# Minibinder design against a bacterial LUD domain-containing protein

Target sequence: MLNDFIKQSELVGNKNEVLDFDSMKKYLDNNDYEFIFLPSFKLEKVIDIGKEGISSAIVEADYGIAETGTVVIDSKDILLRKATCLAEKLDIILFKSKILKKLEDISSFLKEKTENDGYVAFITGASRTADIERVLTIGVHGPCETNIFIIEDK

Starting binder: GKSIILPFKFEDENGKPLYVELQFPVDSEESEESAVEIIKRILKILKDNGISLVESVKFYDDNDEYKKEFKELLFEYLQ

The two are predicted to dock like this:
Amino acid sequence: MLNDFIKQSELVGNKNEVLDFDSMKKYLDNNDYEFIFLPSFKLEKVIDIGKEGISSAIVEADYGIAETGTVVIDSKDILLRKATCLAEKLDIILFKSKILKKLEDISSFLKEKTENDGYVAFITGASRTADIERVLTIGVHGPCETNIFIIEDK
Amino acid sequence: GKSIILPFKFEDENGKPLYVELQFPVDSEESEESAVEIIKRILKILKDNGISLVESVKFYDDNDEYKKEFKELLFEYLQ
Repeated sequence: MLNDFIKQSELVGNKNEVLDFDSMKKYLDNNDYEFIFLPSFKLEKVIDIGKEGISSAIVEADYGIAETGTVVIDSKDILLRKATCLAEKLDIILFKSKILKKLEDISSFLKEKTENDGYVAFITGASRTADIERVLTIGVHGPCETNIFIIEDK
Repeated sequence: GKSIILPFKFEDENGKPLYVELQFPVDSEESEESAVEIIKRILKILKDNGISLVESVKFYDDNDEYKKEFKELLFEYLQ
């Protein structure tokens, strides 16, 4: 499942790195972001975000979908929602144990979130477009760079 | 790179809302086709669970023309 996720995630323009939990902690000690929401690492730097956006955010995914290279995030928190939409660089931590095979495996999660005023984001990726004549749609609504850090020992 | 963000509002049979947001790369015909396929599958998953589409945000008018800057529309929607 991990290799299928990485393959599909890279096909849709994301960069992937596999590391263990302690290596991820070391990376986070040496790298900063404008917005941080990483409850599994007990790290938060939650700011409000205006329409001009921010340069960098790192957040935690709830699930990954191997067949599509998609990450799934409960974005009920409006600040988290803004960060995932308005960051130029959006980095995402995904636990290997949270990688599902196919989209249909997310159905119970979606049903659960309906019970709690849910807002769920499906993020399949960001990439530079070779066709910049479509300027009005380029980079306006989502990140232009996404790195996925896959935690292999959790 | 560029992606498009497609927000959707769904409701279950009791009127409880679920908001679903899809972010996709739109760099090629292939990525657009993949996005449509994923959207259709998510719609079916929700429909099979009694959760019906109520509203989607359109960035194009009825003639499939671009209406205005996606960033302004997205920010207003996120509020």

All structures and binding changes described here were predicted by computation, not measured.

Trial 1. The starting binder, the first template, received three edits: isoleucine 4 to arginine, isoleucine 45 to proline and phenylalanine 70 to tryptophan. Ile4 had grazed target His141, Ile45 (helix 1) had lain against target Leu103, Glu104 and Ser107, and Phe70 (helix 2) against target Val140 and His141. The variant was predicted to bind worse. Trp70 retained its partners, but Pro45 kept only Glu104, and binder Ile38 left target Thr68. Proline probably distorted helix 1.

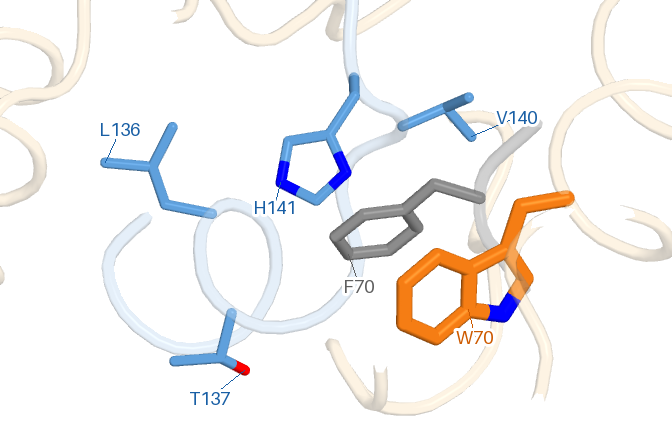
Phenylalanine 70 (gray) to tryptophan (orange), with target residues in blue, including Val140 and His141. Throughout, dashed lines are the polar contacts of just the one model drawn; some don't hold up in repeat predictions, and the text doesn't count them.

Trial 2. The edits were tyrosine 60 to methionine, in a loop brushing target Thr137, and phenylalanine 75 to histidine, where helix 2 met target Gly50, Lys51, Lys82 and Leu86. Predicted binding hardly changed, and the template was kept. His75 made no lasting contact, and binder Glu72 lost its salt bridge to Lys51, suggesting that this patch contributed little.

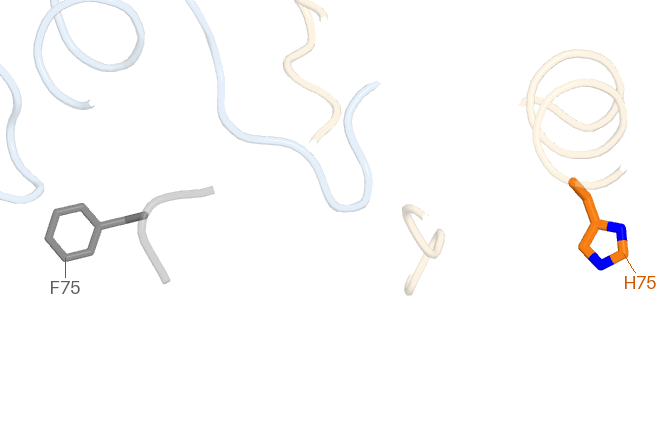
Phenylalanine 75 to histidine, with the old binder overlaid on the new pose and no target residue close enough to draw.

Trial 3. Isoleucine 42 to histidine replaced a helix 1 residue resting on target Phe122, and leucine 74 to phenylalanine a helix 2 residue skimming target Cys85, Leu86 and His141. The pair was expected to reduce affinity. No reliable pose emerged, though polar histidine may have been a poor partner for Phe122.

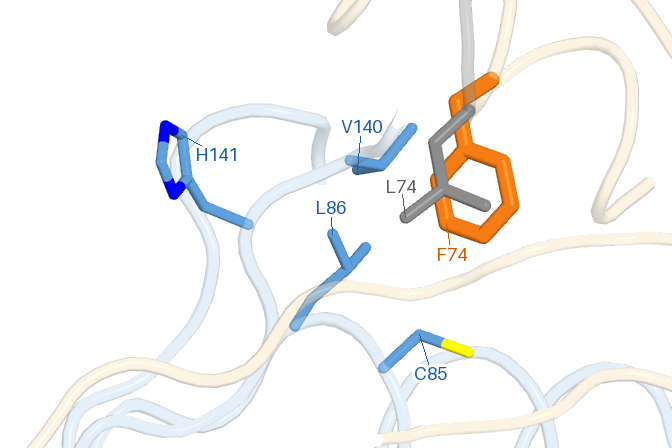
Leucine 74 to phenylalanine, with target Cys85, Leu86, Val140 and His141.

Trial 4. Glycine 1 to alanine came with arginine 41 to glutamine. Gly1 had lightly touched the target loop around Ser127, while Arg41 in helix 1 had formed salt bridges with target Glu67 and Glu104 and leaned on Leu103. The variant scored about level with the template and was not adopted. Ala1 met target Ser127 and Arg128, and Gln41 kept only Leu103. Either the bridges mattered little or the new packing offset their loss.

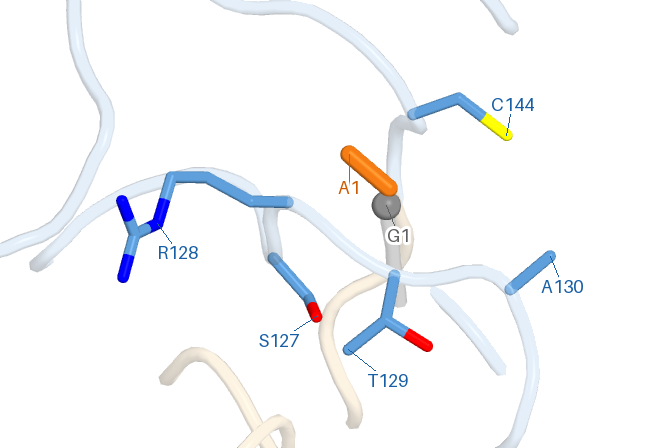
Glycine 1 to alanine, with target Ser127, Arg128 and Thr129.

Trial 5. Strand 2 took proline 17 to lysine, leucine 18 to threonine and proline 25 to serine. On the target, Pro17 had grazed Asp117, Leu18 had contacted Lys113, Thr114 and Gly118, and Pro25 had met Gly125. The predicted effect was negative. Thr18 hydrogen-bonded to the Thr114 backbone but lost Lys113, and binder Asp12 left Thr114. The new bond may not have repaid the lost nonpolar packing.

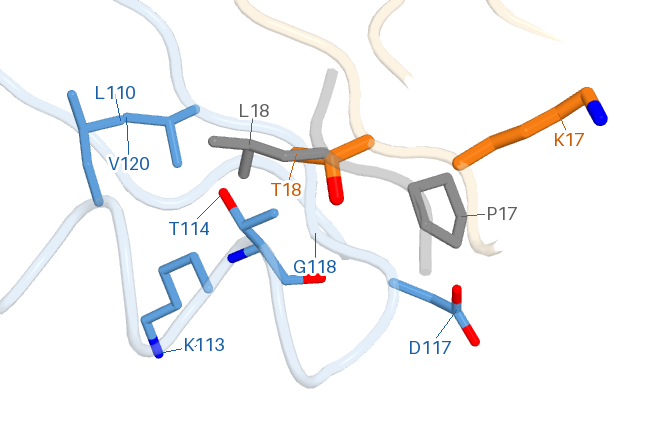
Leucine 18 to threonine and proline 17 to lysine, with target Lys113, Thr114, Asp117 and Gly118.

Trial 6. Leucine 18 to isoleucine, at the same site, was paired with phenylalanine 59 to proline, at a loop position without steady target contact. This design scored below the template. Ile18 traded target Gly118 for Leu110, and binder Glu72 lost its bridge to target Lys51. These contacts did not clearly explain the result; isoleucine's branching or proline's rigidity could have been responsible.

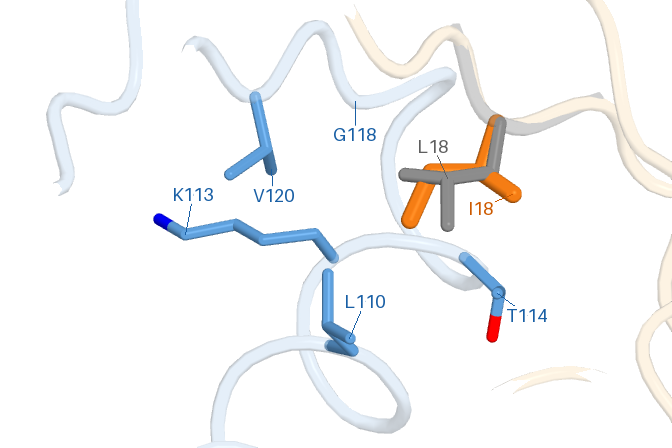
Leucine 18 to isoleucine, with target Leu110, Lys113 and Thr114.

Trial 7. The edits were phenylalanine 24 to methionine, where strand 2 brushed target Thr124 and Gly125, and isoleucine 38 to phenylalanine, where helix 1 met target Thr68. The variant was predicted to bind better and became the template. Met24 had no stable contact, whereas Phe38 reached target Thr68, Thr70, Leu103 and Phe122. The larger ring probably filled a partly hydrophobic hollow, although neither edit was tested alone.

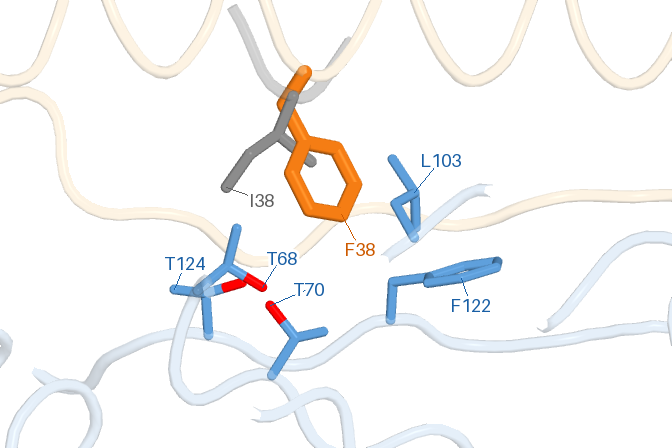
Isoleucine 38 to phenylalanine, with target Thr68, Thr70, Leu103 and Phe122.

Trial 8. Lysine 16 to leucine and leucine 22 to glutamate in strand 2 joined leucine 78 to methionine in helix 2. On the target, Lys16 had skimmed Thr114 and Glu115, Leu22 had rested on Phe122, and Leu78 on Arg81, Lys82 and Cys85. The edits were predicted to diminish binding greatly. Glu22 scarcely reached Phe122, and Met78 disengaged. A charge beside that aromatic ring was plausibly costly.

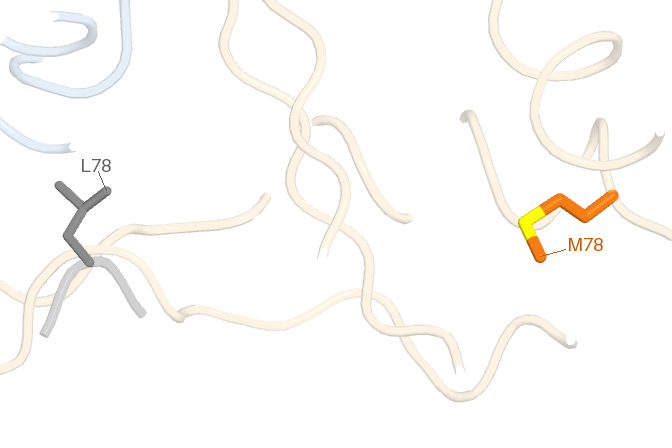
Leucine 78 to methionine, with the old binder overlaid on the new pose and no target residue within drawing range.

Trial 9. Leucine 18 to valine and proline 25 to lysine altered both ends of strand 2. Leu18 had nestled among target Leu110, Lys113, Thr114 and Gly118, and Pro25 against target Thr124. The design scored far below the template. The pose shifted, Val18 lost Leu110 and Lys113, and Lys25 made only glancing contacts. Valine seemed too short, and lysine perhaps too flexible.

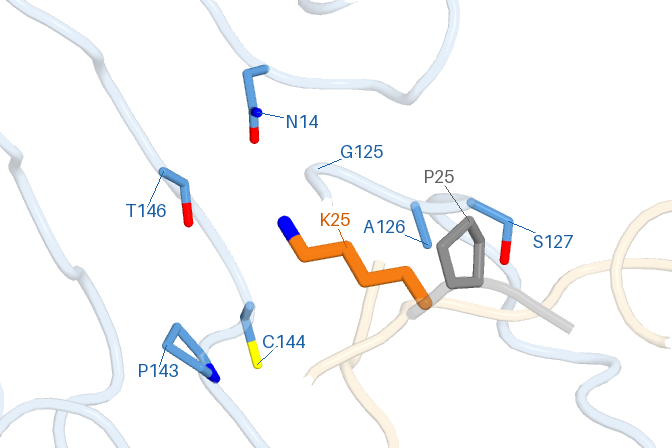
Proline 25 to lysine, with target Asn14, Gly125, Ala126 and Pro143.

Trial 10. Phenylalanine 38 to tyrosine changed the ring lying against target Thr68, Thr70, Leu103 and Phe122, and lysine 71 to methionine changed a helix 2 contact with target Lys51 and Val140. Predicted binding was worse. In a shifted pose, Tyr38 hydrogen-bonded to Thr70 but left Phe122, and Met71 lost both partners. Accommodating the hydroxyl may have cost hydrophobic packing.

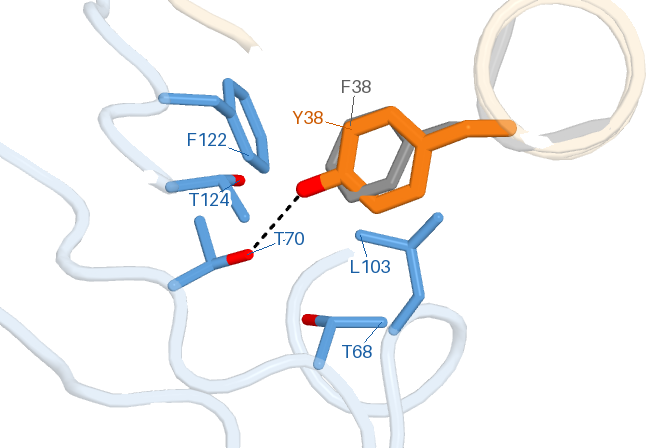
Phenylalanine 38 to tyrosine, with target Thr68, Thr70, Leu103 and Phe122.

Trial 11. Helix 1 received arginine 41 to glutamine and isoleucine 42 to phenylalanine. Arg41 had paired with target Glu67 and Glu104, and Ile42 had touched target Leu103 and Phe122. The combination was expected to reduce affinity. Gln41 exchanged the salt bridges for a hydrogen bond to Glu104. Phe42 added target Leu110, but binder Phe38 lost target Thr70 and Phe122. Since glutamine had been tolerated in trial 4, crowding by the new ring seemed the likelier cause.

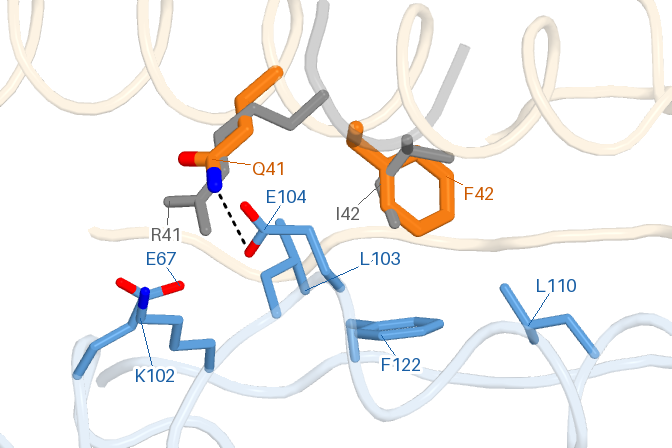
Arginine 41 to glutamine and isoleucine 42 to phenylalanine, with target Glu67, Leu103, Glu104, Leu110 and Phe122.

Trial 12. The edits were leucine 46 to histidine, phenylalanine 70 to isoleucine and lysine 71 to methionine. Leu46 in helix 1 had lain against target Leu110, Phe70 against target Val140, and Lys71 against target Lys51 and Val140. The predicted effect was strongly negative. His46 touched target Leu110 and Thr114, but the pose moved, Ile70 and Met71 disengaged, and binder Leu18 lost target Leu110 and Lys113. Histidine may have disturbed this nonpolar cluster.

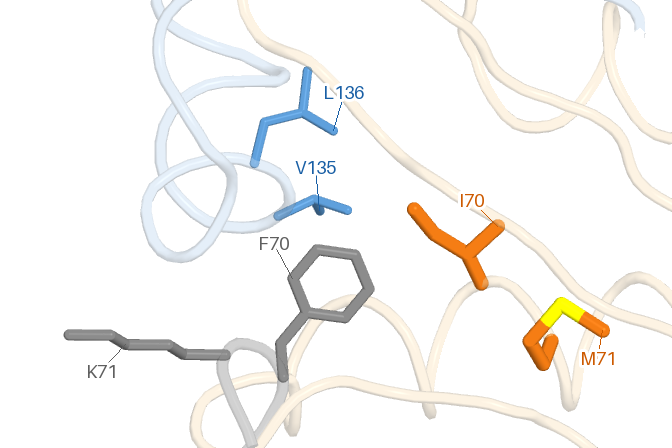
Lysine 71 to methionine and phenylalanine 70 to isoleucine, with target Val135 and Leu136 and the old binder overlaid on the new pose.

Trial 13. Tyrosine 19 to alanine and valine 20 to arginine in strand 2 accompanied glutamine 79 to asparagine at the binder's end. Tyr19 had made backbone hydrogen bonds with target Gly118 and Val120 and leaned on Tyr119. Val20 had met target Phe122, and Gln79 had grazed the region around target Arg81. The variant was predicted to bind far worse. Its pose was too uncertain to assign contacts, but a bulky, charged arginine facing Phe122 was a plausible cause.

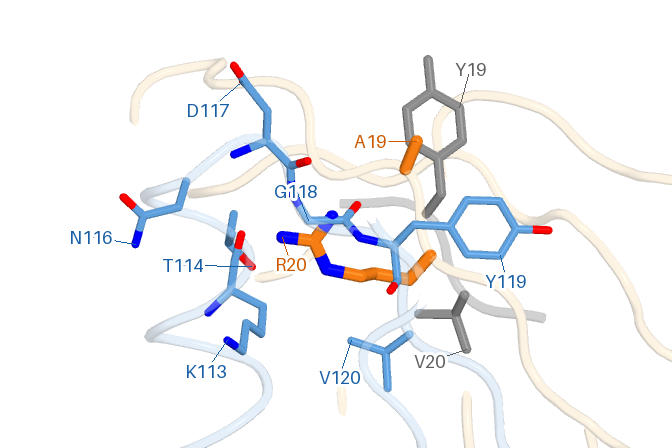
Valine 20 to arginine and tyrosine 19 to alanine, overlaid on the earlier pose, with target Gly118, Tyr119 and Val120.

Trial 14. The strands took isoleucine 5 to phenylalanine, proline 17 to threonine and glutamine 23 to methionine. On the target, Ile5 had touched Cys85 and Pro17 had brushed Asp117 and Gly118. Gln23 had hydrogen-bonded to the backbone of target Thr84, Phe122 and Thr124 and rested on Ile123. The edits were expected to enhance affinity and entered the template. In a shifted pose, Phe5 kept Cys85, Thr17 hydrogen-bonded to Asp117 and Gly118, and binder Lys16 formed a salt bridge with Asp117. Met23 gave up Thr84 but added target Gly142 and Pro143. Threonine's backbone NH, which proline lacks, probably extended the strand pairing, though no edit was isolated.

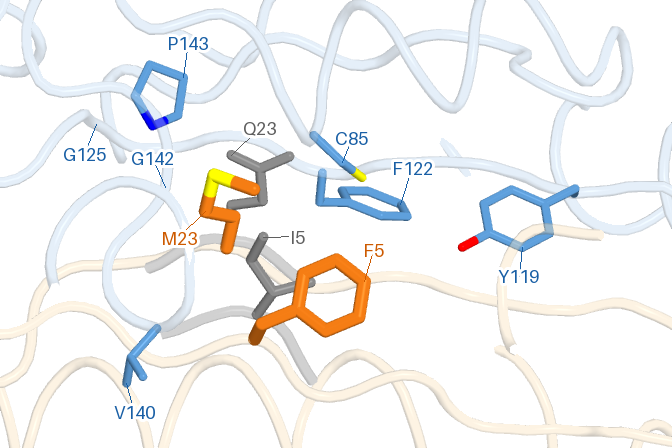
Glutamine 23 to methionine and isoleucine 5 to phenylalanine, with target Cys85, Gly142 and Pro143.

Trial 15. The edits were isoleucine 4 to valine, tyrosine 19 to valine and glutamate 72 to lysine. Only Tyr19 had steadily engaged the target, at Gly118, Tyr119 and Val120. Predicted binding was essentially unchanged, so the template stayed. Val19 preserved the backbone bonds and the Tyr119 contact, suggesting that a ring was unnecessary there.

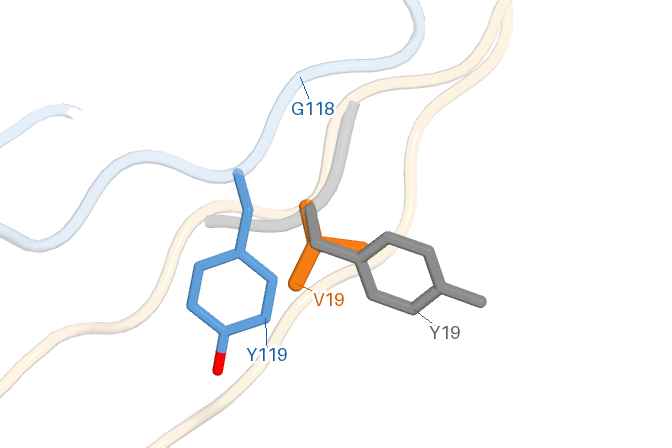
Tyrosine 19 to valine, with target Gly118 and Tyr119.

Trial 16. Leucine 46 to histidine, opposite target Leu110, came with lysine 58 to glutamate, at a loop position lacking stable target contact. The result scored far below the template. His46 still met Leu110, and binder Asn49 gained target Ser107 and Lys111, so lost contacts were no explanation. As in trial 12, burying a polar ring may have been costly, though the charge reversal could also have contributed.

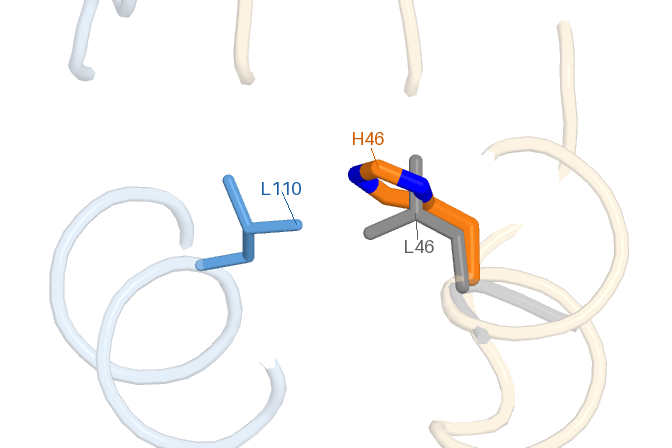
Leucine 46 to histidine, with target Leu110.

The best design came from trial 14 and was predicted to bind far better than the starting binder. It carried isoleucine 5 to phenylalanine, proline 17 to threonine, glutamine 23 to methionine, phenylalanine 24 to methionine and isoleucine 38 to phenylalanine.

Final binder: GKSIFLPFKFEDENGKTLYVELMMPVDSEESEESAVEFIKRILKILKDNGISLVESVKFYDDNDEYKKEFKELLFEYLQ

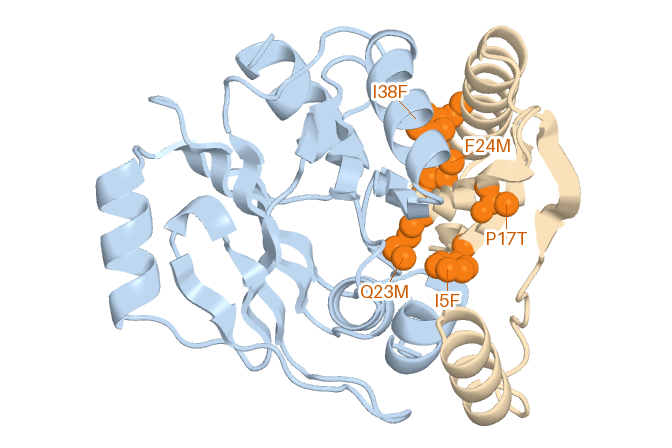
The final complex, with the target pale blue, the binder pale orange and side chains differing from the start as orange spheres.

The predictions favored a binder whose residues 17 to 23 paired backbone to backbone with target Gly118 through Thr124. The preferred strand offered a hydrogen-bonding threonine at 17 to target Asp117, leucine at 18 to the target helix around Leu110, and nonpolar residues at 20 and 22 to target Phe122. Methionine at 23 reached target Pro143, while position 19 accepted tyrosine or valine. From helix 1, the predictions favored phenylalanine at 38 and aliphatic residues at 42, 45 and 46, together covering target Leu103, Leu110 and Phe122. The salt bridges of binder Arg41 seemed less important, and helix 2 made no steady contact in the final complex.

Because edits came in groups, what to avoid remained an inference: polar or charged side chains at binder positions 20, 22, 42 and 46, beta-branched ones at 18, tyrosine at 38, extra bulk at 42, proline within helix 1, and replacement of Pro25.